# Side-chain replacements in a nanobody against a DUF4258 protein

The target was a DUF4258 domain-containing protein from Candidatus Giovannonibacteria.

Target sequence: MDYELTRHAKERMTERRISEKLLESAILHPNKLLYDEKDKIMFKKLYAGDKRLLIVVAERAKNNLKIITIIDTSKPEEYL

Starting nanobody, numbered sequentially: EVQLVESGGGLVQAGGSLRLSCVASGIDISKNVLAWYRQPPGNERDWVATILGGDLSYADSVKGRFTVSRDNAKNTLYLQMNSLEPEDTATYYCWDYNVPIWGQGTLVTVSS

Computed backbone of the complex, before any changes:
């Protein structure tokens, strides 16, 4: 699935030092995936030895995925 | 039954402020990814803001003017809107990514 980053999502990834490789891993191999019937989707990926959780908030478009924002937390048990 | 109910919309002059509320029932929203979206007349729903814990995100168009917050004791999500502009006119919706579920919306009209 192709994806594009919003300006906000790019800035957030830089601020939180999240690589595109990790983002792609979350999209392709999430630990958890939640979505509505239309276009809203959330990917959750454990990383850093399962000590951190990346949450990717996105919208599905025709042929790709628009990344709205990311959330990075050290409390995976609370938020997975 | 799970519900999100928005309130606080209304008519306000440009430069004014409003505070929107989204009260959740039937679910505990404290650990969920919550968002505000808005739908201007004749347009699609646009993302406004997202909150999880202390992590807040805003669309560029509202950054610095709008603040999202949550009161876990009241199971309520808020949107404080300051320095309102006519372009902020829309129906505002509360969204919970985890359920998932939408609220029914509250209309905000900003007059010049």
């Amino acid at each position: 699935m192709d994806y594009e980053l919003t300006r906000h999502a790019k800035e957030r990834m830089t601020e939180r030092r999240i690589s595109e490789k990790l983002l792609e891993s979350a999209i392709l191999h999430p630990n958890k995936l939640l979505y509505d019937e239309k276009d809203k989707i959330m990917f959750k990926k454990l990383y850093a030895g399962d000590k951190r959780l990346l949450i990717v908030v996105a919208e599905r478009a025709k042929n790709n995925l628009k990344i709205i924002t990311i959330i990075d937390t050290s409390k995976p048990e609370e938020y997975l | 039954e799970v519900q999100l109910v928005e309130s606080g919309g209304g008519l306000v002059q440009a430069g004014g402020s409003l505070r929107l509320s989204c009260v959740a029932s039937g679910i505990d929203i404290s650990k969920n990814v919550l968002a505000w979206y808005r739908q201007p007349p004749g347009n699609e729903r646009d993302w406004v803001a997202t909150i999880l814990g202390g992590d807040l995100s805003y669309a560029d168009s509202v950054k610095g003017r709008f603040t999202v917050s949550r009161d876990n004791a009241k199971n309520t999500l808020y949107l404080q809107m300051n320095s309102l502009e006519p372009e902020d006119t829309a129906t505002y919706y509360c969204w919970d990514y985890n359920v998932p579920i939408w609220g029914q919306g509250t209309l905000v009209t900003v007059s010049s």

All structures and binding outcomes described here were predicted by computation, and none was measured.

## Step 1: p.Val33Ile/p.Thr50Pro

Predicted affinity decreased with p.Val33Ile/p.Thr50Pro, so the starting design remained the parent sequence. Binder Val33 in CDR1 had rested against target Met42, Ile55 and Ile71, and Thr50 in CDR2 against target Thr69. The variant could not be placed reliably, perhaps because isoleucine crowded the hydrophobic patch or proline distorted the backbone.

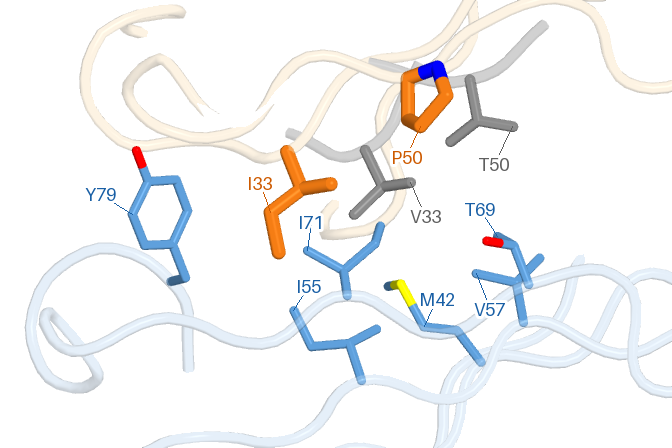
The p.Val33Ile/p.Thr50Pro replacements, with old side chains gray, new ones orange, and target residues including Met42, Ile55 and Thr69 blue. Each close-up shows one of several predicted models, with close polar atoms joined by dashes; a bond that most other predictions lack is treated as absent in the text.

## Step 2: p.Tyr58Ser/p.Tyr97Glu

The p.Tyr58Ser/p.Tyr97Glu variant had lower predicted affinity than the parent sequence. Binder Tyr58 in CDR2 had only grazed target His8, whereas Tyr97 in CDR3 had covered target Met42 and Val57. The new contacts were uncertain, but a carboxylate would plausibly be costly to bury against those nonpolar residues.

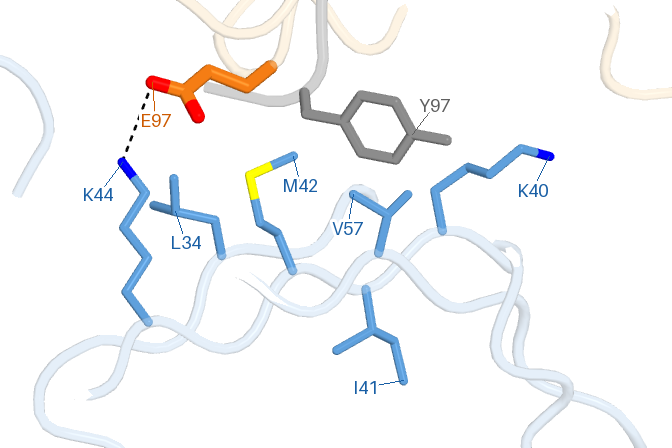
The p.Tyr97Glu replacement with target Lys40, Met42 and Val57.

## Step 3: p.Asp55Asn/p.Tyr97Leu

With p.Asp55Asn/p.Tyr97Leu, predicted affinity was lower. Binder Asp55 in CDR2 had formed salt bridges with target Arg12 and Arg16, which neutral asparagine cannot make. Leucine also lacked the flat ring that had met target Met42 and Val57. No dependable binding geometry emerged, and either loss could have mattered.

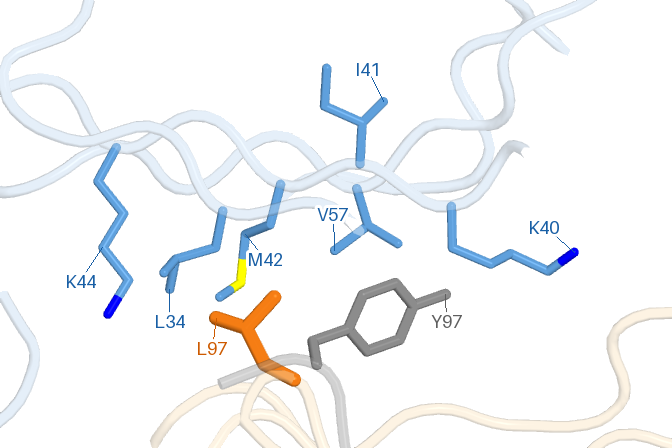
The p.Tyr97Leu replacement overlaid on the parent's pose, with target Met42 and Val57.

## Step 4: p.Thr50Gly/p.Leu56Phe

Introducing p.Thr50Gly/p.Leu56Phe decreased predicted affinity. Glycine removed the binder side chain that had touched target Thr69. Binder Leu56 in CDR2 had hydrogen-bonded to target Arg12 through the backbone, something phenylalanine could in principle preserve. The modelled complex was too uncertain to show whether it did.

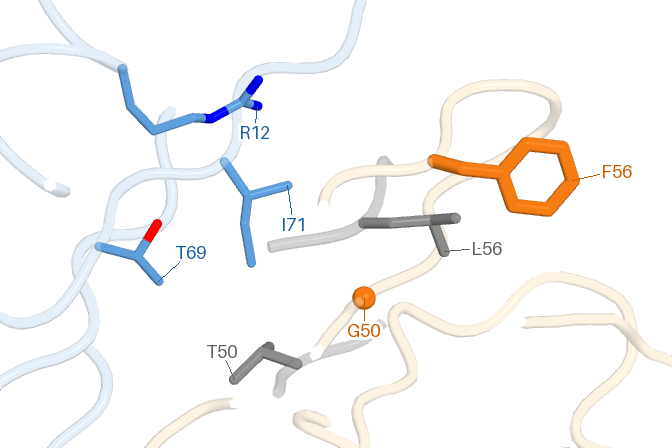
The p.Thr50Gly/p.Leu56Phe replacements with target Arg12, Thr69 and Ile71.

## Step 5: p.Leu52Glu/p.Asp55Tyr

Predicted affinity was lower for p.Leu52Glu/p.Asp55Tyr. Binder Leu52 in CDR2 had lain against target Ile71 and Tyr79, while Asp55 had paired with target Arg12 and Arg16. The variant's orientation was unresolved, but it probably suffered from adding charge at a hydrophobic surface while removing charge beside the arginines.

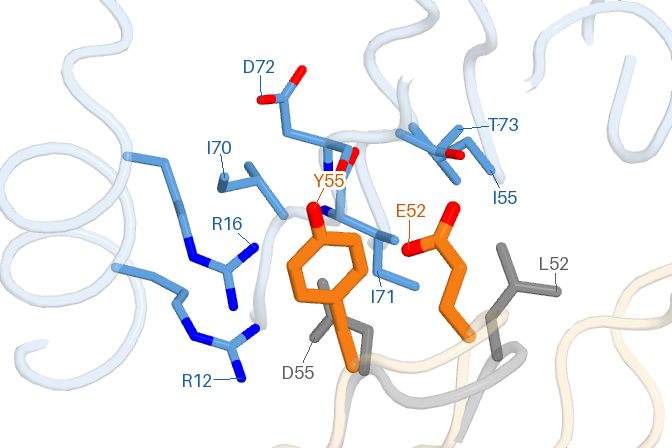
The p.Leu52Glu/p.Asp55Tyr replacements overlaid on the parent's pose, with target Arg12, Arg16 and Ile71.

## Step 6: p.Leu56Asp/p.Tyr97Met

The pair p.Leu56Asp/p.Tyr97Met lowered predicted affinity and left the binding mode unclear. Flexible methionine may have covered target Met42 and Val57 less well than the binder's rigid tyrosine ring. Any attraction between the new aspartate and target Arg12 was apparently insufficient to rescue the pair.

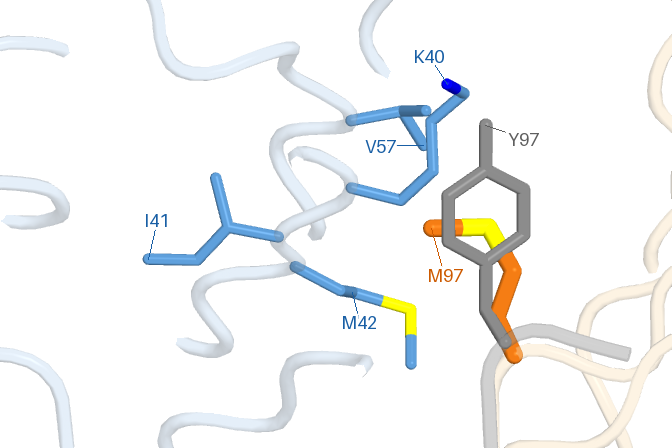
The p.Tyr97Met replacement with target Lys40, Ile41, Met42 and Val57.

## Step 7: p.Leu52Ile/p.Ser57Val

After p.Leu52Ile/p.Ser57Val, predicted affinity decreased. Binder Ser57 in CDR2 had touched target His8 and hydrogen-bonded to target Arg12 and Thr69. Valine exchanged its hydroxyl for nonpolar bulk, while isoleucine reshaped the side chain that had faced target Ile71 and Tyr79. Both branch near the backbone and may have fitted poorly, although no trustworthy structure confirmed this.

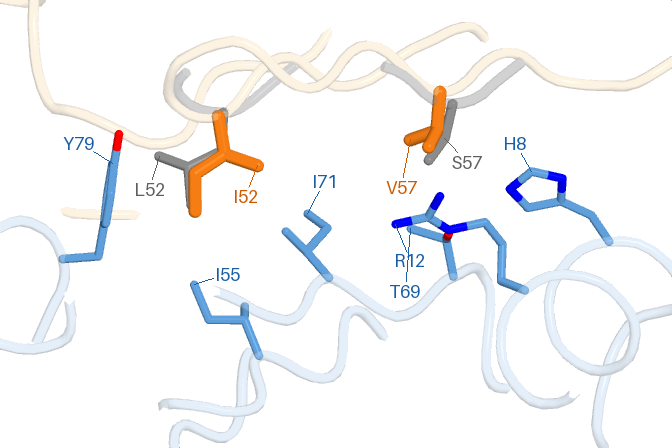
The p.Leu52Ile/p.Ser57Val replacements with target His8, Arg12, Thr69 and Ile71.

## Step 8: p.Val33Met/p.Asn98Thr

For p.Val33Met/p.Asn98Thr, predicted affinity was lower than for the parent sequence. Binder Asn98 in CDR3 had only brushed target Leu34, Met42 and Lys44, whereas Val33 had sat against the target's hydrophobic patch. Crowding by the longer methionine was a plausible cause, though the variant's placement was doubtful.

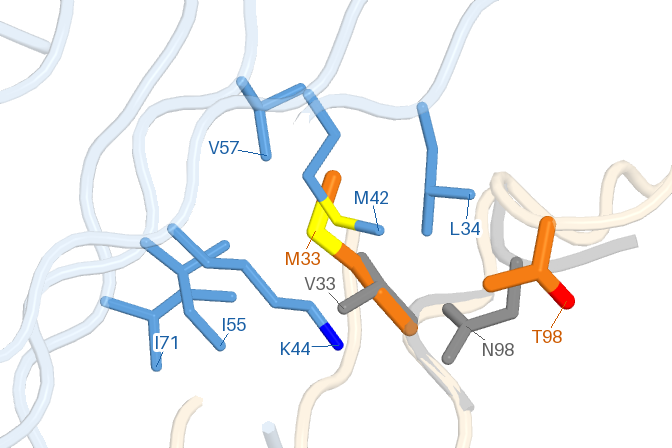
The p.Val33Met/p.Asn98Thr replacements overlaid on the parent's pose, with target Met42, Lys44 and Ile55.

## Step 9: p.Tyr58Glu/p.Tyr97Thr

Combining p.Tyr58Glu/p.Tyr97Thr decreased predicted affinity, and the new contacts could not be assigned. Threonine was probably too short to replace the binder's ring against target Met42 and Val57. Charged, aliphatic and small polar replacements of binder Tyr97 had now all accompanied losses, though always alongside another change.

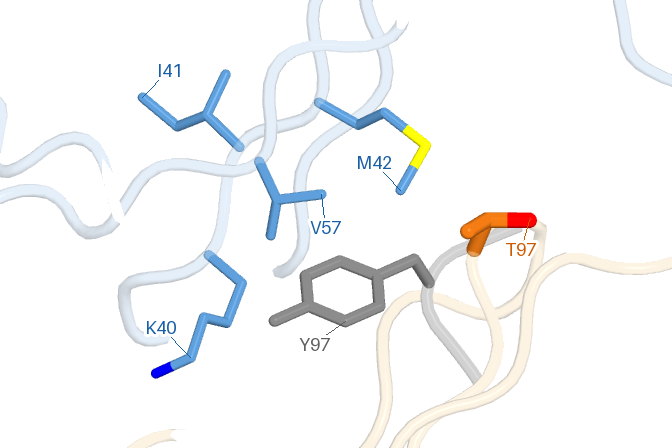
The p.Tyr97Thr replacement with target Lys40, Met42 and Val57.

## Step 10: p.Val33Leu/p.Pro100Trp

Lower predicted affinity followed p.Val33Leu/p.Pro100Trp. Binder Pro100 in CDR3 had leaned on target Asp36, and tryptophan added bulk while releasing proline's backbone constraint. Leucine, like isoleucine and methionine earlier, enlarged binder position 33. Limited space there remained a reasonable inference, although the complex was not modelled convincingly.

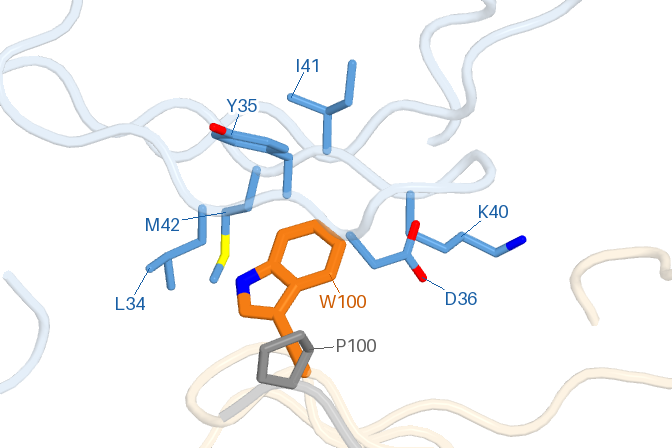
The p.Pro100Trp replacement with target Leu34, Tyr35 and Asp36.

## Step 11: p.Ser30Lys/p.Asn98Gly

Predicted affinity decreased with p.Ser30Lys/p.Asn98Gly, and the binder's position became uncertain. Binder Ser30 in CDR1 had made no consistent target contact, and Asn98 only marginal ones, so the contacts did not explain the result. Glycine may have made CDR3 too flexible.

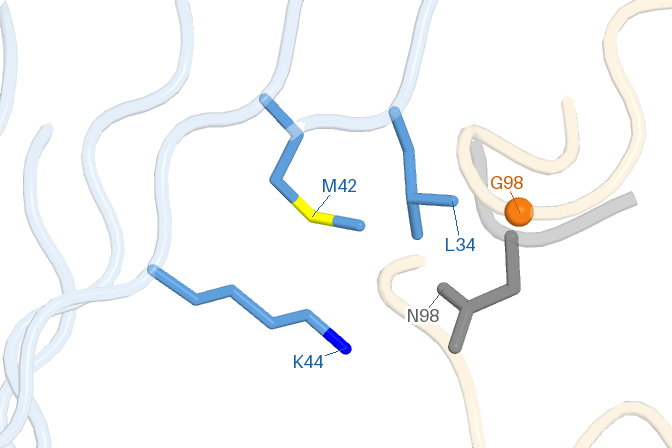
The p.Asn98Gly replacement with target Leu34, Met42 and Lys44.

## Step 12: p.Leu56Glu/p.Ser57Gly

With p.Leu56Glu/p.Ser57Gly, predicted affinity was essentially unchanged, and the parent sequence was retained. Binder Glu56 preserved the backbone hydrogen bond to target Arg12. Binder Gly57 lost serine's hydrogen bonds to target Arg12 and Thr69 and only skimmed His8 and Arg12. Either those bonds contributed little, or the added negative charge compensated for them.

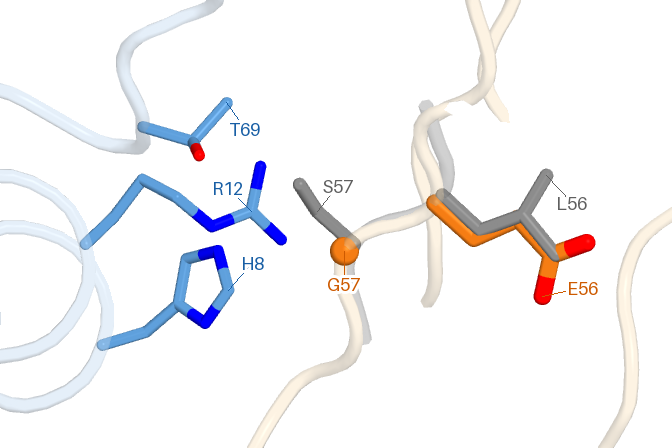
The p.Leu56Glu/p.Ser57Gly replacements with target His8, Arg12 and Thr69.

## Step 13: p.Gly53Gln/p.Pro100Val

The p.Gly53Gln/p.Pro100Val variant showed lower predicted affinity. Binder Gly53 in CDR2 had lightly touched target Tyr79, and Pro100 had contacted target Asp36. Glycine and proline often set loop shape, so either replacement might have disturbed a loop, but the resulting geometry was too unreliable to tell.

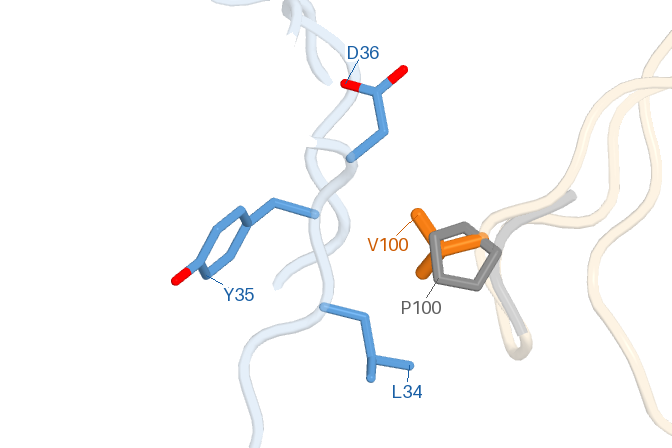
The p.Pro100Val replacement with target Leu34, Tyr35 and Asp36.

## Step 14: p.Ser30Lys/p.Tyr58Gly

With p.Ser30Lys/p.Tyr58Gly, predicted affinity increased greatly, and this variant became the parent sequence. Local contacts offered no explanation: binder Lys30, like serine, had no consistent partner, and Gly58, like tyrosine, only grazed target His8. Elsewhere, the binder's framework gained a salt bridge from Glu44 to target Lys38 and a contact from Trp47 to target Thr69.

Removing the ring may have let the nanobody settle differently. However, neither replacement was tested alone, and both positions had been altered in earlier pairs that fared worse.

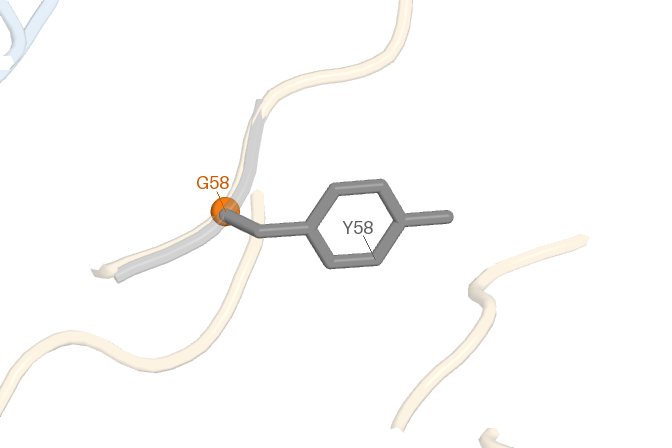
The p.Tyr58Gly replacement, with no target residue near enough to be drawn.

## Step 15: p.Lys31Asn/p.Asn98Asp

Adding p.Lys31Asn/p.Asn98Asp gave higher predicted affinity than the new parent sequence, and both replacements were carried forward. Binder Asp98 formed a salt bridge with target Lys44, which the similarly sized asparagine had scarcely reached. In CDR1, binder Lys31 had touched target Glu78 and Tyr79, while Asn31 retained only Tyr79.

Binder Trp102 also gained a hydrogen bond to target Asp36 as Pro100 lost contact with that residue. The new charge pair was a likely contributor, although its effect was not isolated.

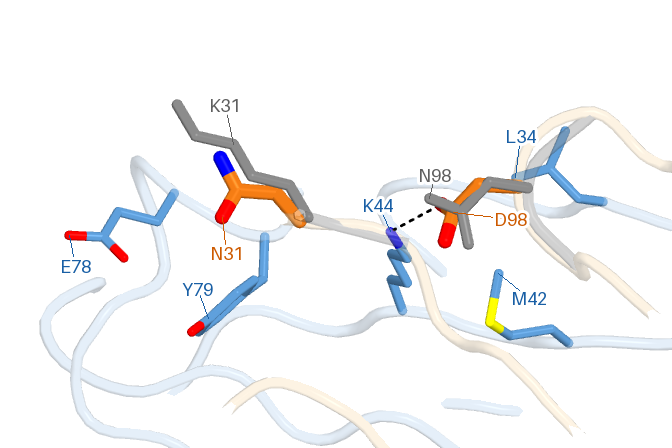
The p.Lys31Asn/p.Asn98Asp replacements with target Lys44, Glu78 and Tyr79.

## Step 16: p.Leu52Val/p.Asp55Trp

For p.Leu52Val/p.Asp55Trp, predicted affinity was much lower, so the parent sequence stood. Valine shortened the binder side chain that had reached target Ile71 and Tyr79, and tryptophan removed the charge that had paired with target Arg12 and Arg16. No credible arrangement was obtained, but the result agreed with earlier losses involving these positions.

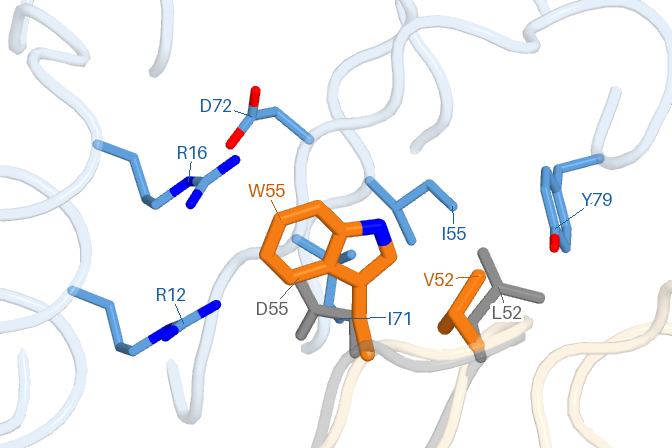
The p.Leu52Val/p.Asp55Trp replacements with target Arg12, Arg16, Ile71 and Tyr79.

## The resulting design: p.Ser30Lys/p.Lys31Asn/p.Tyr58Gly/p.Asn98Asp

The best design combined steps 14 and 15. Its predicted affinity was far higher than that of the starting nanobody, and its interface was modelled with confidence.

Final sequence: EVQLVESGGGLVQAGGSLRLSCVASGIDIKNNVLAWYRQPPGNERDWVATILGGDLSGADSVKGRFTVSRDNAKNTLYLQMNSLEPEDTATYYCWDYDVPIWGQGTLVTVSS

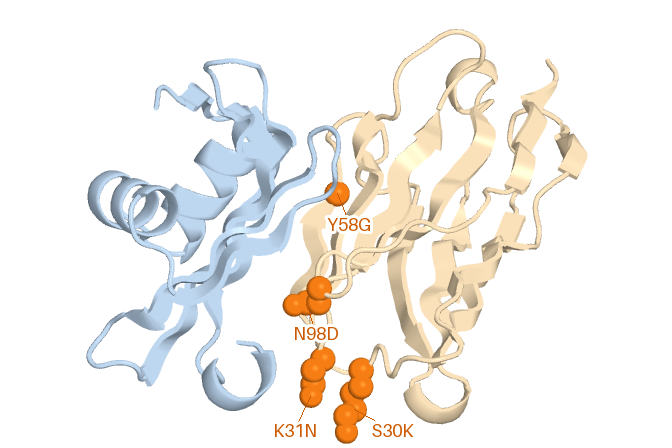
The whole final complex, with the target pale blue, the binder pale orange and the replaced side chains as orange spheres.

## What this target wanted from a binder

The predictions favored a closely fitted hydrophobic center: compact binder Val33 against target Met42 and Ile55, aliphatic Leu52 against target Ile71 and Tyr79, and aromatic Tyr97 against target Met42 and Val57. The binder's aromatic Tyr37, Trp47, Trp95 and Trp102 supplied further contacts but were never varied.

Around that center, they favored acidic binder residues facing basic target residues, notably Asp55 with target Arg12 and Arg16, and Asp98 with target Lys44. Binder Glu44 and Asp60 similarly paired with target Lys38 and Arg7, respectively. Binder Lys30 and Gly58 were favored together despite making little direct contact, and Asn31 was favored alongside Asp98.

Changes to avoid, according to the predictions, included enlarging binder Val33, reshaping Leu52, removing the charge of Asp55 and losing the ring of Tyr97. Variants replacing binder Thr50 or Pro100 also fared worse. Because every step changed two residues, these preferences were inferred from pairs of replacements.